The target is a PqqD family protein from Pseudomonadota: MPEEKLQRSKDLLGAAVGEEFLMMSIEKGSYFSLNSVGARIWELLENPLTVGELVIRLAEEYDVSPDTCRNEVETFLTALRERGMLN

The starting binder is a nanobody, numbered sequentially along its chain rather than by an antibody scheme: QVQLVESGGGSVQPGGSLRLSCVVSGYTISGLLSGWFRQVPGKGLEWVSGIRGSTGTTYYADSVKGRFTISQDNAKNTVYLQMNSLKPEDTAMYYCAAVPPSTGAGLREGYWGKGTQVTVSS

The two are predicted to dock like this:
């Protein structure tokens, strides 16, 4: 689990439109927008990362505690998995 | 229930024009960021154009800028894509899609239609 790399699914589109970041998966029938933090997570996962690596990066970027950051990151990743956005 | 129904697809020769329509029911388009995506067989999706319903602000991918015009008719709750100077590379299934604006943490679910086919060939 801690050693598993998170990887974006191949059949997904992300696009920045104004201040919105839009995500679509035809296969899963999903379409939604991300906030700026969600968009940053998606950008960082352009290359596979572990949850630990992702949390470290985001906690530094947003000046938040690692524990708070991990909880929010894991909640967001669960939402992505439910929509088929991660392998 | 929110539904988006596309129409206006078809076959045209290069240089031709088509107008796509997207009739929205169950939500007022003035509260949506609406737009168009396209899927080329054997390739990924591409975002094409968007319009912010509240302001009328329009957005275009570089590949269609100057050729495509997005608009909306609030009275008919309908979004349009006027496609001029069509090229073979514009051949795709075109999907209308819409989301409420992102206003907080997390993500907001959007809506999208079943698509309408556009084919540009000699």
């Amino acid at each position: 689990m801690p050693e598993e790399k998170l990887q974006r699914s191949k059949d997904l589109l992300g696009a920045a439109v104004g201040e919105e970041f839009l995500m679509m998966s035809i296969e899963k029938g999903s379409y939604f927008s991300l906030n700026s933090v969600g968009a940053r997570i998606w950008e960082l996962l352009e290359n596979p990362l572990t949850v630990g690596e992702l949390v470290i990066r985001l906690a530094e970027e947003y000046d938040v505690s690692p524990d708070t950051c991990r909880n929010e990151v894991e909640t967001f990743l669960t939402a992505l998995r439910e929509r088929g956005m991660l392998n | 229930q929110v539904q988006l129904v596309e129409s206006g697809g078809g076959s045209v020769q290069p240089g031709g024009s088509l107008r796509l329509s997207c009739v929205v029911s169950g939500y007022t388009i003035s509260g949506l960021l609406s737009g168009w995506f396209r899927q080329v067989p054997g390739k990924g999706l591409e975002w094409v154009s968007g319009i912010r319903g509240s302001t009328g602000t329009t957005y275009y991918a570089d590949s269609v800028k100057g050729r495509f015009t997005i608009s909306q008719d609030n009275a008919k709750n309908t979004v349009y894509l006027q496609m001029n100077s069509l090229k073979p590379e514009d051949t795709a299934m075109y999907y209308c899609a819409a989301v409420p604006p992102s206003t907080g943490a997390g993500l907001r679910e959007g809506y999208w239609g079943k698509g309408t086919q556009v084919t540009v060939s000699s």

The site spans the target's strands and loops from Leu13 to Asn35, plus a helical patch around Phe76 and Arg83. The binder's CDR3 runs alongside the target's Tyr31 to Asn35, while CDR1, CDR2 and framework side chains cover the neighboring, largely hydrophobic surface.

All structures and binding changes here are computed, not measured. Each mutant is built on and compared with the reference, the best design so far.

What does Gly110Glu do in CDR3, where the glycine shares a backbone hydrogen bond with the target's Tyr31? Predicted affinity decreases sharply, and no reliable complex emerges. There may be no room for a side chain where the backbones meet.

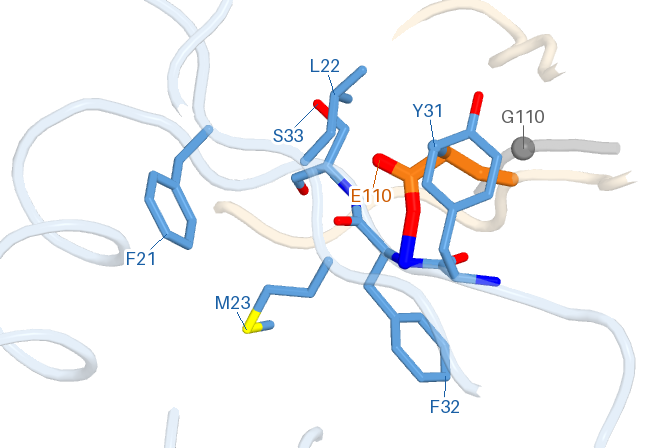
Gly110Glu beside the target's Tyr31, Phe32 and Ser33, with the old side chain gray, the new one orange and target residues blue. These views use one predicted model apiece and draw its polar contacts as dashes; the text counts only contacts that most of the models share.

How does Gly106Glu fare, at a glycine bonded backbone to backbone with the target's Asn35? Predicted affinity increases, making this mutant the reference. The glutamate keeps the bond and packs against the target's Asn35 and Phe76. Added packing or a less flexible loop probably outweighs the like charge of the target's nearby Glu72.

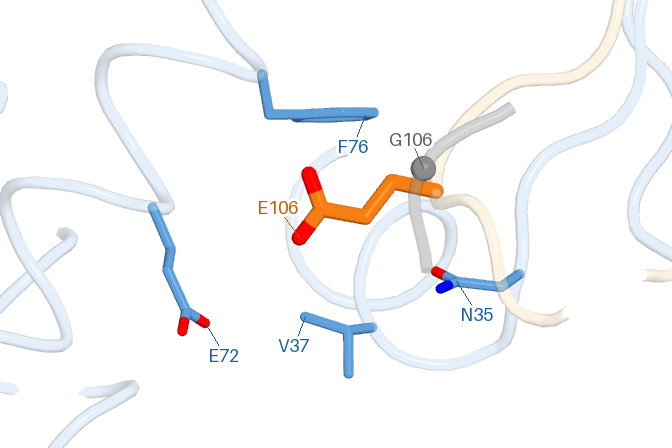
Gly106Glu with the target's Asn35, Glu72 and Phe76.

What about Leu33Tyr + Tyr59Asn + Gly104Ala? In CDR1, Leu33 rests on the target's Val17, Glu20 and Leu22; in CDR2, Tyr59 covers its Val17 and Gly18; and Gly104 bonds to its Asn35 through the backbone. The result is a large decrease in predicted affinity, with no dependable binding mode. Disturbed packing around the target's Val17 is plausible, but the substitutions cannot be separated.

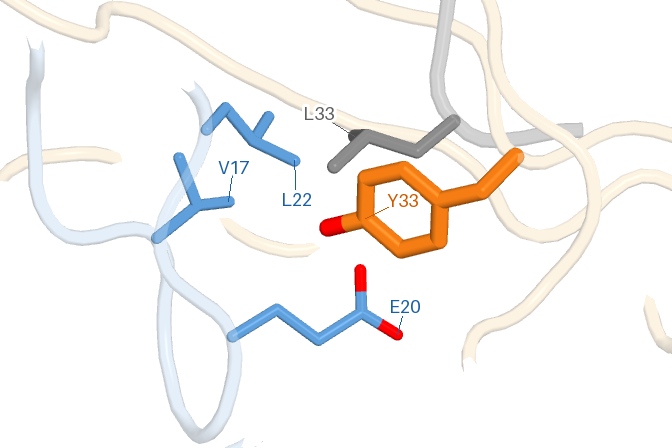
Leu33Tyr with the target's Val17, Glu20 and Leu22.

Does charge reversal by Glu106Arg matter, where the glutamate touches the target's Asn35 and Phe76 near its Glu72? Predicted affinity is essentially unchanged, and the reference stays. Arginine keeps the backbone bond and packing and forms a salt bridge with Glu72, so charge seems to count for little here.

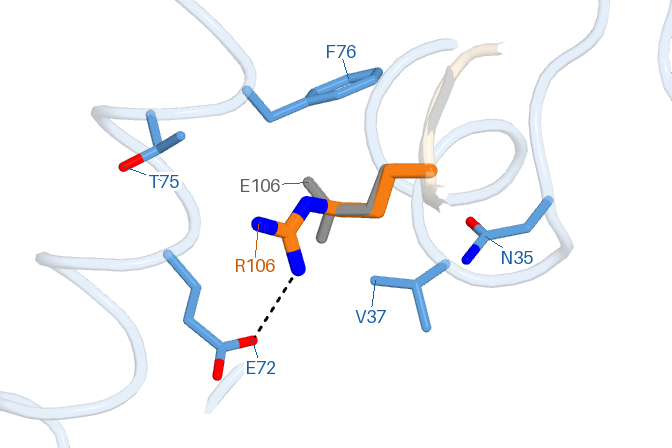
Glu106Arg with the target's Asn35, Glu72 and Phe76.

What happens when Leu33Ile reshapes the side chain lying on the target's Val17, Glu20 and Leu22? Predicted affinity decreases steeply, and the binder cannot be placed with confidence. Isoleucine is just as hydrophobic but branches nearer the backbone, which suggests that shape is decisive.

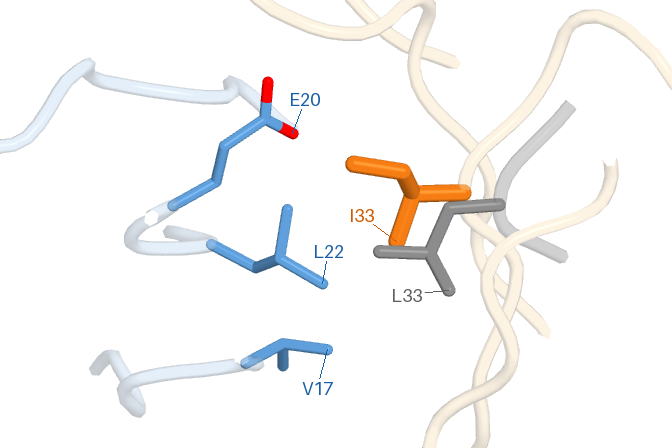
Leu33Ile with the target's Val17, Glu20 and Leu22.

What follows from Ala97His + Ala105Gly, when Ala97 packs on the target's Tyr31 and Ala105 only grazes its Asn35? Predicted affinity decreases. The histidine touches and hydrogen-bonds to Tyr31, but the binder's Phe37 shifts from the target's Leu13 and Tyr31 toward its Ile26. The ring may crowd the interface, although the glycine, still only brushing Asn35, could also loosen the loop.

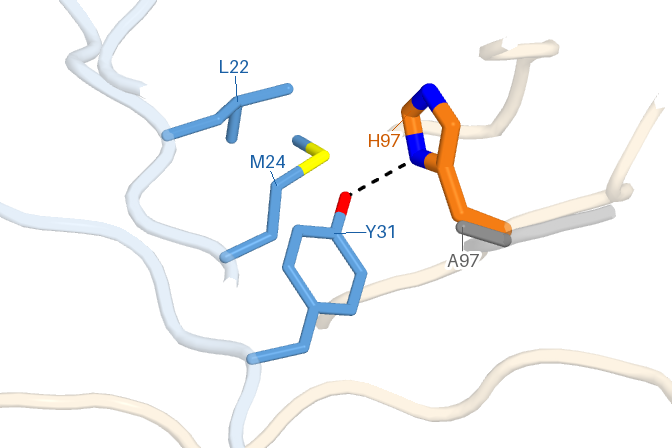
Ala97His with the target's Leu22, Met24 and Tyr31.

How does Arg52Lys + Ala97Leu + Ala105Gln compare? Arg52, in CDR2, forms a salt bridge with the target's Glu20, while the alanines lie against its Tyr31 and at the edge of its Asn35. A large decrease in predicted affinity follows, without a trustworthy structure. Bulk at binder position 97 is again a suspect, though it is not isolated.

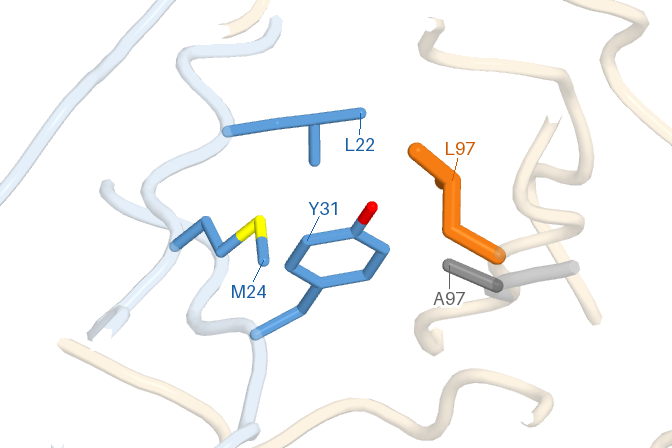
Ala97Leu with the target's Leu22, Met24 and Tyr31.

What does Ser102Gly + Arg108Thr bring? Ser102 hardly reaches the target's Glu20, whereas Arg108 forms a salt bridge with it and bonds to the target's Ser33 through both backbone and side chain. Predicted affinity increases, and both substitutions enter the reference. Thr108 keeps only the backbone bond, and Gly102 has no lasting contact. Elsewhere, Val99 gains packing on the target's Phe32 and Glu106 on its Gly38, while Gly104 loses its bond to the target's Asn35. The loop may settle better, but the contacts offer no clear explanation.

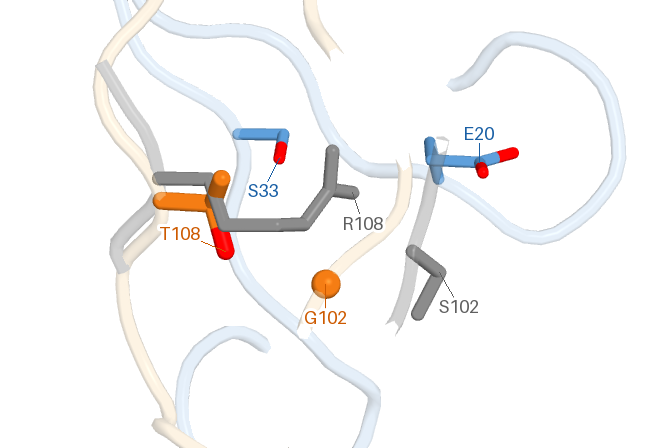
Arg108Thr and Ser102Gly with the target's Glu20 and Ser33.

What does Ala97Ile do alone, at the alanine facing the target's Tyr31? Predicted affinity decreases greatly. Isoleucine still touches Tyr31, but the binder's Phe37 and Val99 lose the target's Leu22, and Val99 also loses its Phe32. A larger residue apparently props the surfaces apart, consistent with the histidine and leucine mutants.

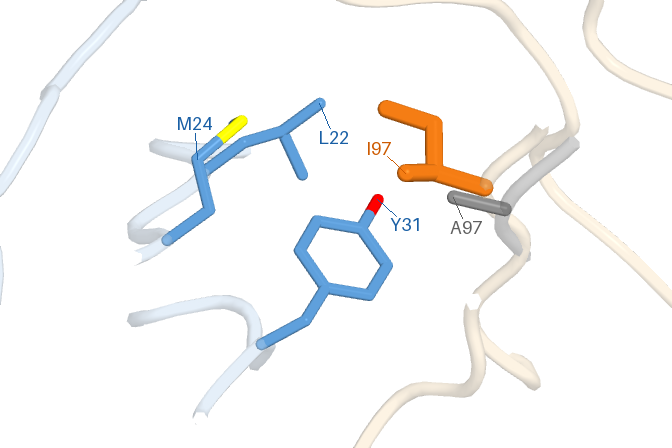
Ala97Ile with the target's Leu22, Met24 and Tyr31.

How does Leu33Ile behave in the present reference, where leucine still contacts the target's Val17, Glu20 and Leu22? Again predicted affinity decreases sharply, and no convincing complex forms. The apparent shape preference persists despite the altered CDR3.

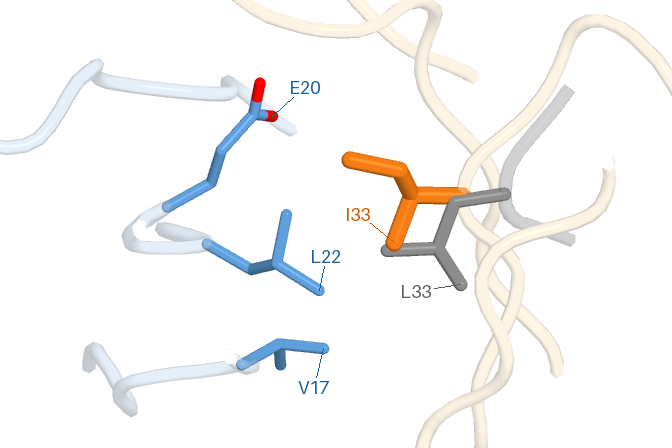
Leu33Ile with the target's Val17, Glu20 and Leu22.

What about Leu33Tyr + Glu109Tyr, replacing that same leucine and a glutamate salt-bridged to the target's Arg83? The decrease in predicted affinity is large, and the binder's placement becomes uncertain. An oversized ring at position 33, the loss of the charge pair, or both could be responsible.

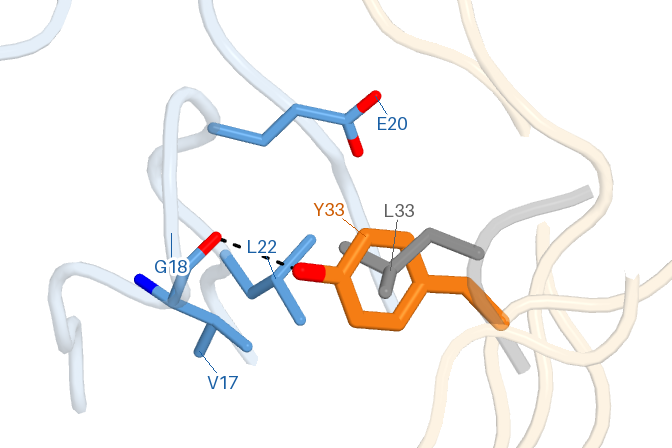
Leu33Tyr with the target's Val17, Gly18, Glu20 and Leu22.

What comes of Tyr59Trp + Leu107Ala, given that Tyr59 lies on the target's Val17 and Gly18, and Leu107 on its Phe32, Leu34 and Arg83? Predicted affinity decreases heavily, leaving no reliable arrangement. Alanine probably leaves a hydrophobic hollow unfilled, and tryptophan may fit poorly as well.

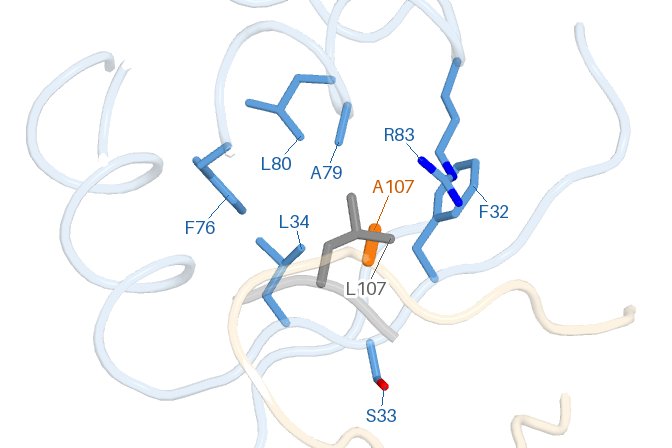
Leu107Ala with the target's Phe32, Leu34, Phe76 and Arg83.

How does Glu106Pro + Leu107Ile + Thr108Val perform? Glu106 touches the target's Asn35, Val37, Gly38 and Phe76, Leu107 sits in the hollow just described, and Thr108 pairs with the backbone of the target's Ser33. Predicted affinity holds about level, so none is kept. The backbone bonds at 106 and 108 survive, proline packs on Phe76, and isoleucine additionally reaches the target's Phe76 and Ala79. This stretch seems tolerant while its backbone pairing and hydrophobic filling remain.

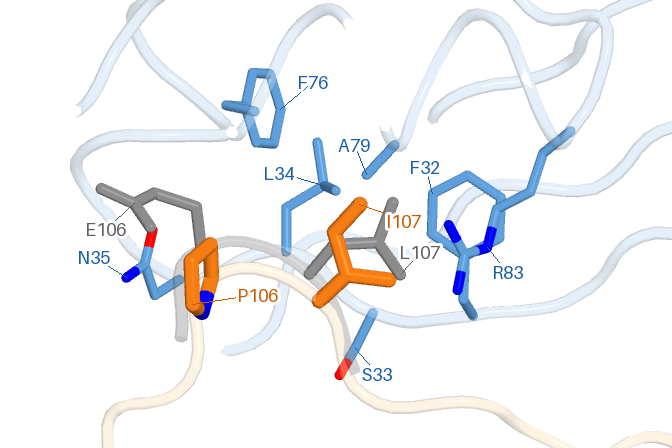
Leu107Ile and Glu106Pro with the target's Phe32, Leu34, Asn35 and Phe76.

What happens with Gly104Leu + Gly110Asn, when Gly104 now just skims the target's Asn35 and Gly110 bonds to the backbone of its Tyr31? Predicted affinity decreases sharply, with no credible complex. Since Gly110Glu alone behaves similarly, a side chain at 110 is a likely cause, though the leucine may contribute.

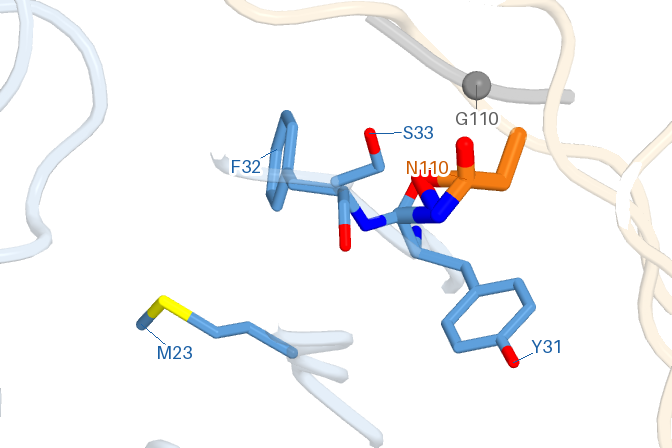
Gly110Asn with the target's Met23, Tyr31, Phe32 and Ser33.

What is the effect of Arg52Tyr + Ala105Thr + Glu106Pro? Arg52 pairs with the target's Glu20, Ala105 now has a backbone bond to its Asn35, and Glu106 spans its Asn35, Val37, Gly38 and Phe76. Predicted affinity increases, and this mutant becomes the reference. Tyr52 trades the salt bridge for packing on the target's Gly18 and a hydrogen bond to its Glu19 backbone. Thr105 and Pro106 retain the bonds to Asn35, and proline still touches Phe76.

Nearby, the binder's Pro101 and Gly102 engage the target's Glu20 and Leu107 reaches its Phe76, while Val99 loses its packing on the target's Leu22, Tyr31 and Phe32. A better fit to the target's loop and a stiffer CDR3 may both help, but no single substitution can be credited.

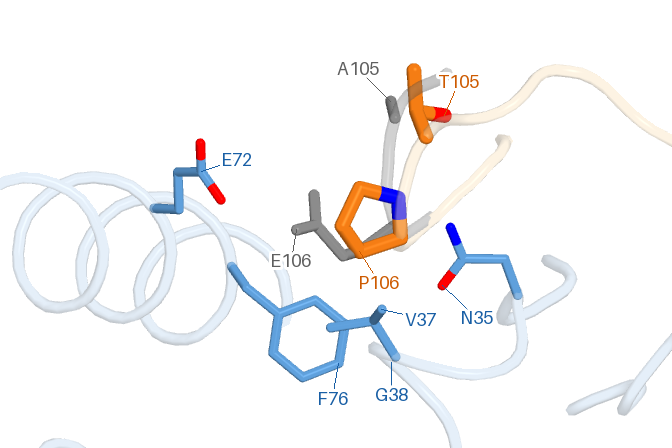
Glu106Pro and Ala105Thr with the target's Asn35, Val37, Glu72 and Phe76.

What does Leu107Ile do by itself, where leucine meets the target's Phe32, Leu34, Phe76 and Arg83? There is no appreciable change in predicted affinity, and leucine stays. Isoleucine keeps those contacts and adds the target's Ala79, so this hollow appears to accept either shape.

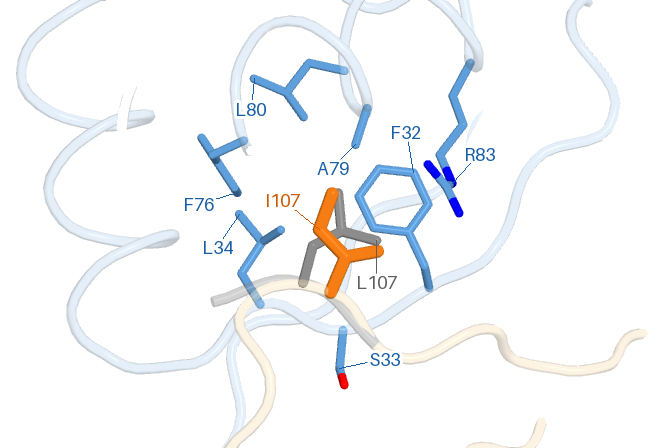
Leu107Ile with the target's Phe32, Leu34, Phe76, Ala79 and Arg83.

How does Leu33Trp + Tyr59Phe + Pro100Ala fare? Leu33 and Tyr59 flank the target's Val17, while Pro100 only brushes its Ser33. Predicted affinity decreases steeply, and no binding mode is well supported. This fits the other replacements of Leu33, although the accompanying substitutions may add to the loss.

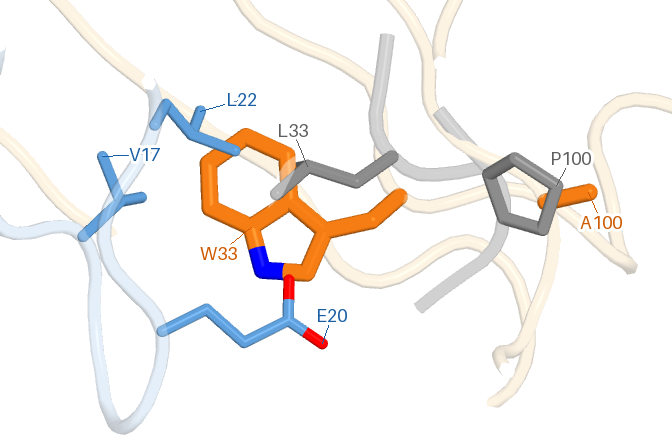
Leu33Trp and Pro100Ala, with the target's Val17, Glu20 and Leu22.

What does Thr105Asn change, at a residue whose backbone bonds to the target's Asn35? Predicted affinity stays about the same, and the reference stands. Asparagine makes only marginal contact, but the binder's Gly104 takes up a backbone bond to Asn35, which may compensate.

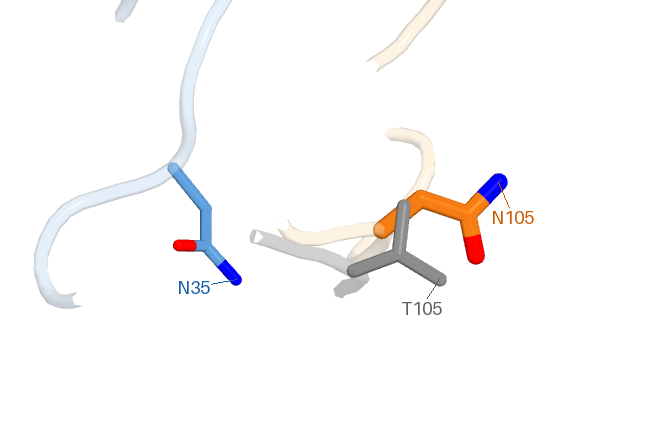
Thr105Asn with the target's Asn35.

The best design carries Arg52Tyr + Ser102Gly + Ala105Thr + Gly106Pro + Arg108Thr. Its interface is modelled with confidence, and its predicted affinity is far above that of the starting binder: QVQLVESGGGSVQPGGSLRLSCVVSGYTISGLLSGWFRQVPGKGLEWVSGIYGSTGTTYYADSVKGRFTISQDNAKNTVYLQMNSLKPEDTAMYYCAAVPPGTGTPLTEGYWGKGTQVTVSS

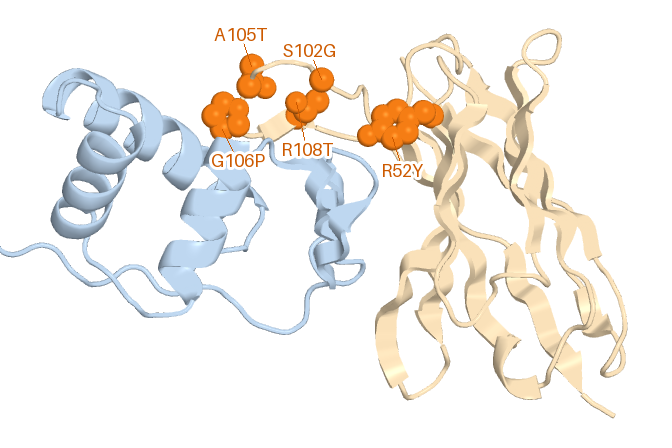
The whole final complex, with the target pale blue, the binder pale orange and side chains that differ from the start as orange spheres.

Against this target, the predictions favor a CDR3 whose backbone pairs with the target's Tyr31, Ser33 and Asn35 through binder positions 110, 108 and 106. They favor glycine at 110, a small alanine at 97, and leucine or isoleucine at 107 to fill the hollow by the target's Phe32, Leu34 and Phe76. At 106, proline, glutamate and arginine all appear acceptable, and each reaches Phe76.

The predictions also favor leucine specifically at binder position 33, against the target's Val17, Glu20 and Leu22. The best design has tyrosines at 52 and 59 on the target's loop, and Glu109 paired with its Arg83, though none is tested alone. The binder's Phe37, Leu45, Trp47, Tyr95 and Trp112 supply hydrophobic framework packing and are never varied.

The substitutions to avoid, by these predictions, are those that add bulk at 97, put a side chain at 110, reshape Leu33 or, less certainly, shrink Leu107. Salt bridges to the target's Glu20 and Glu72 appear dispensable, and close fit seems to matter more.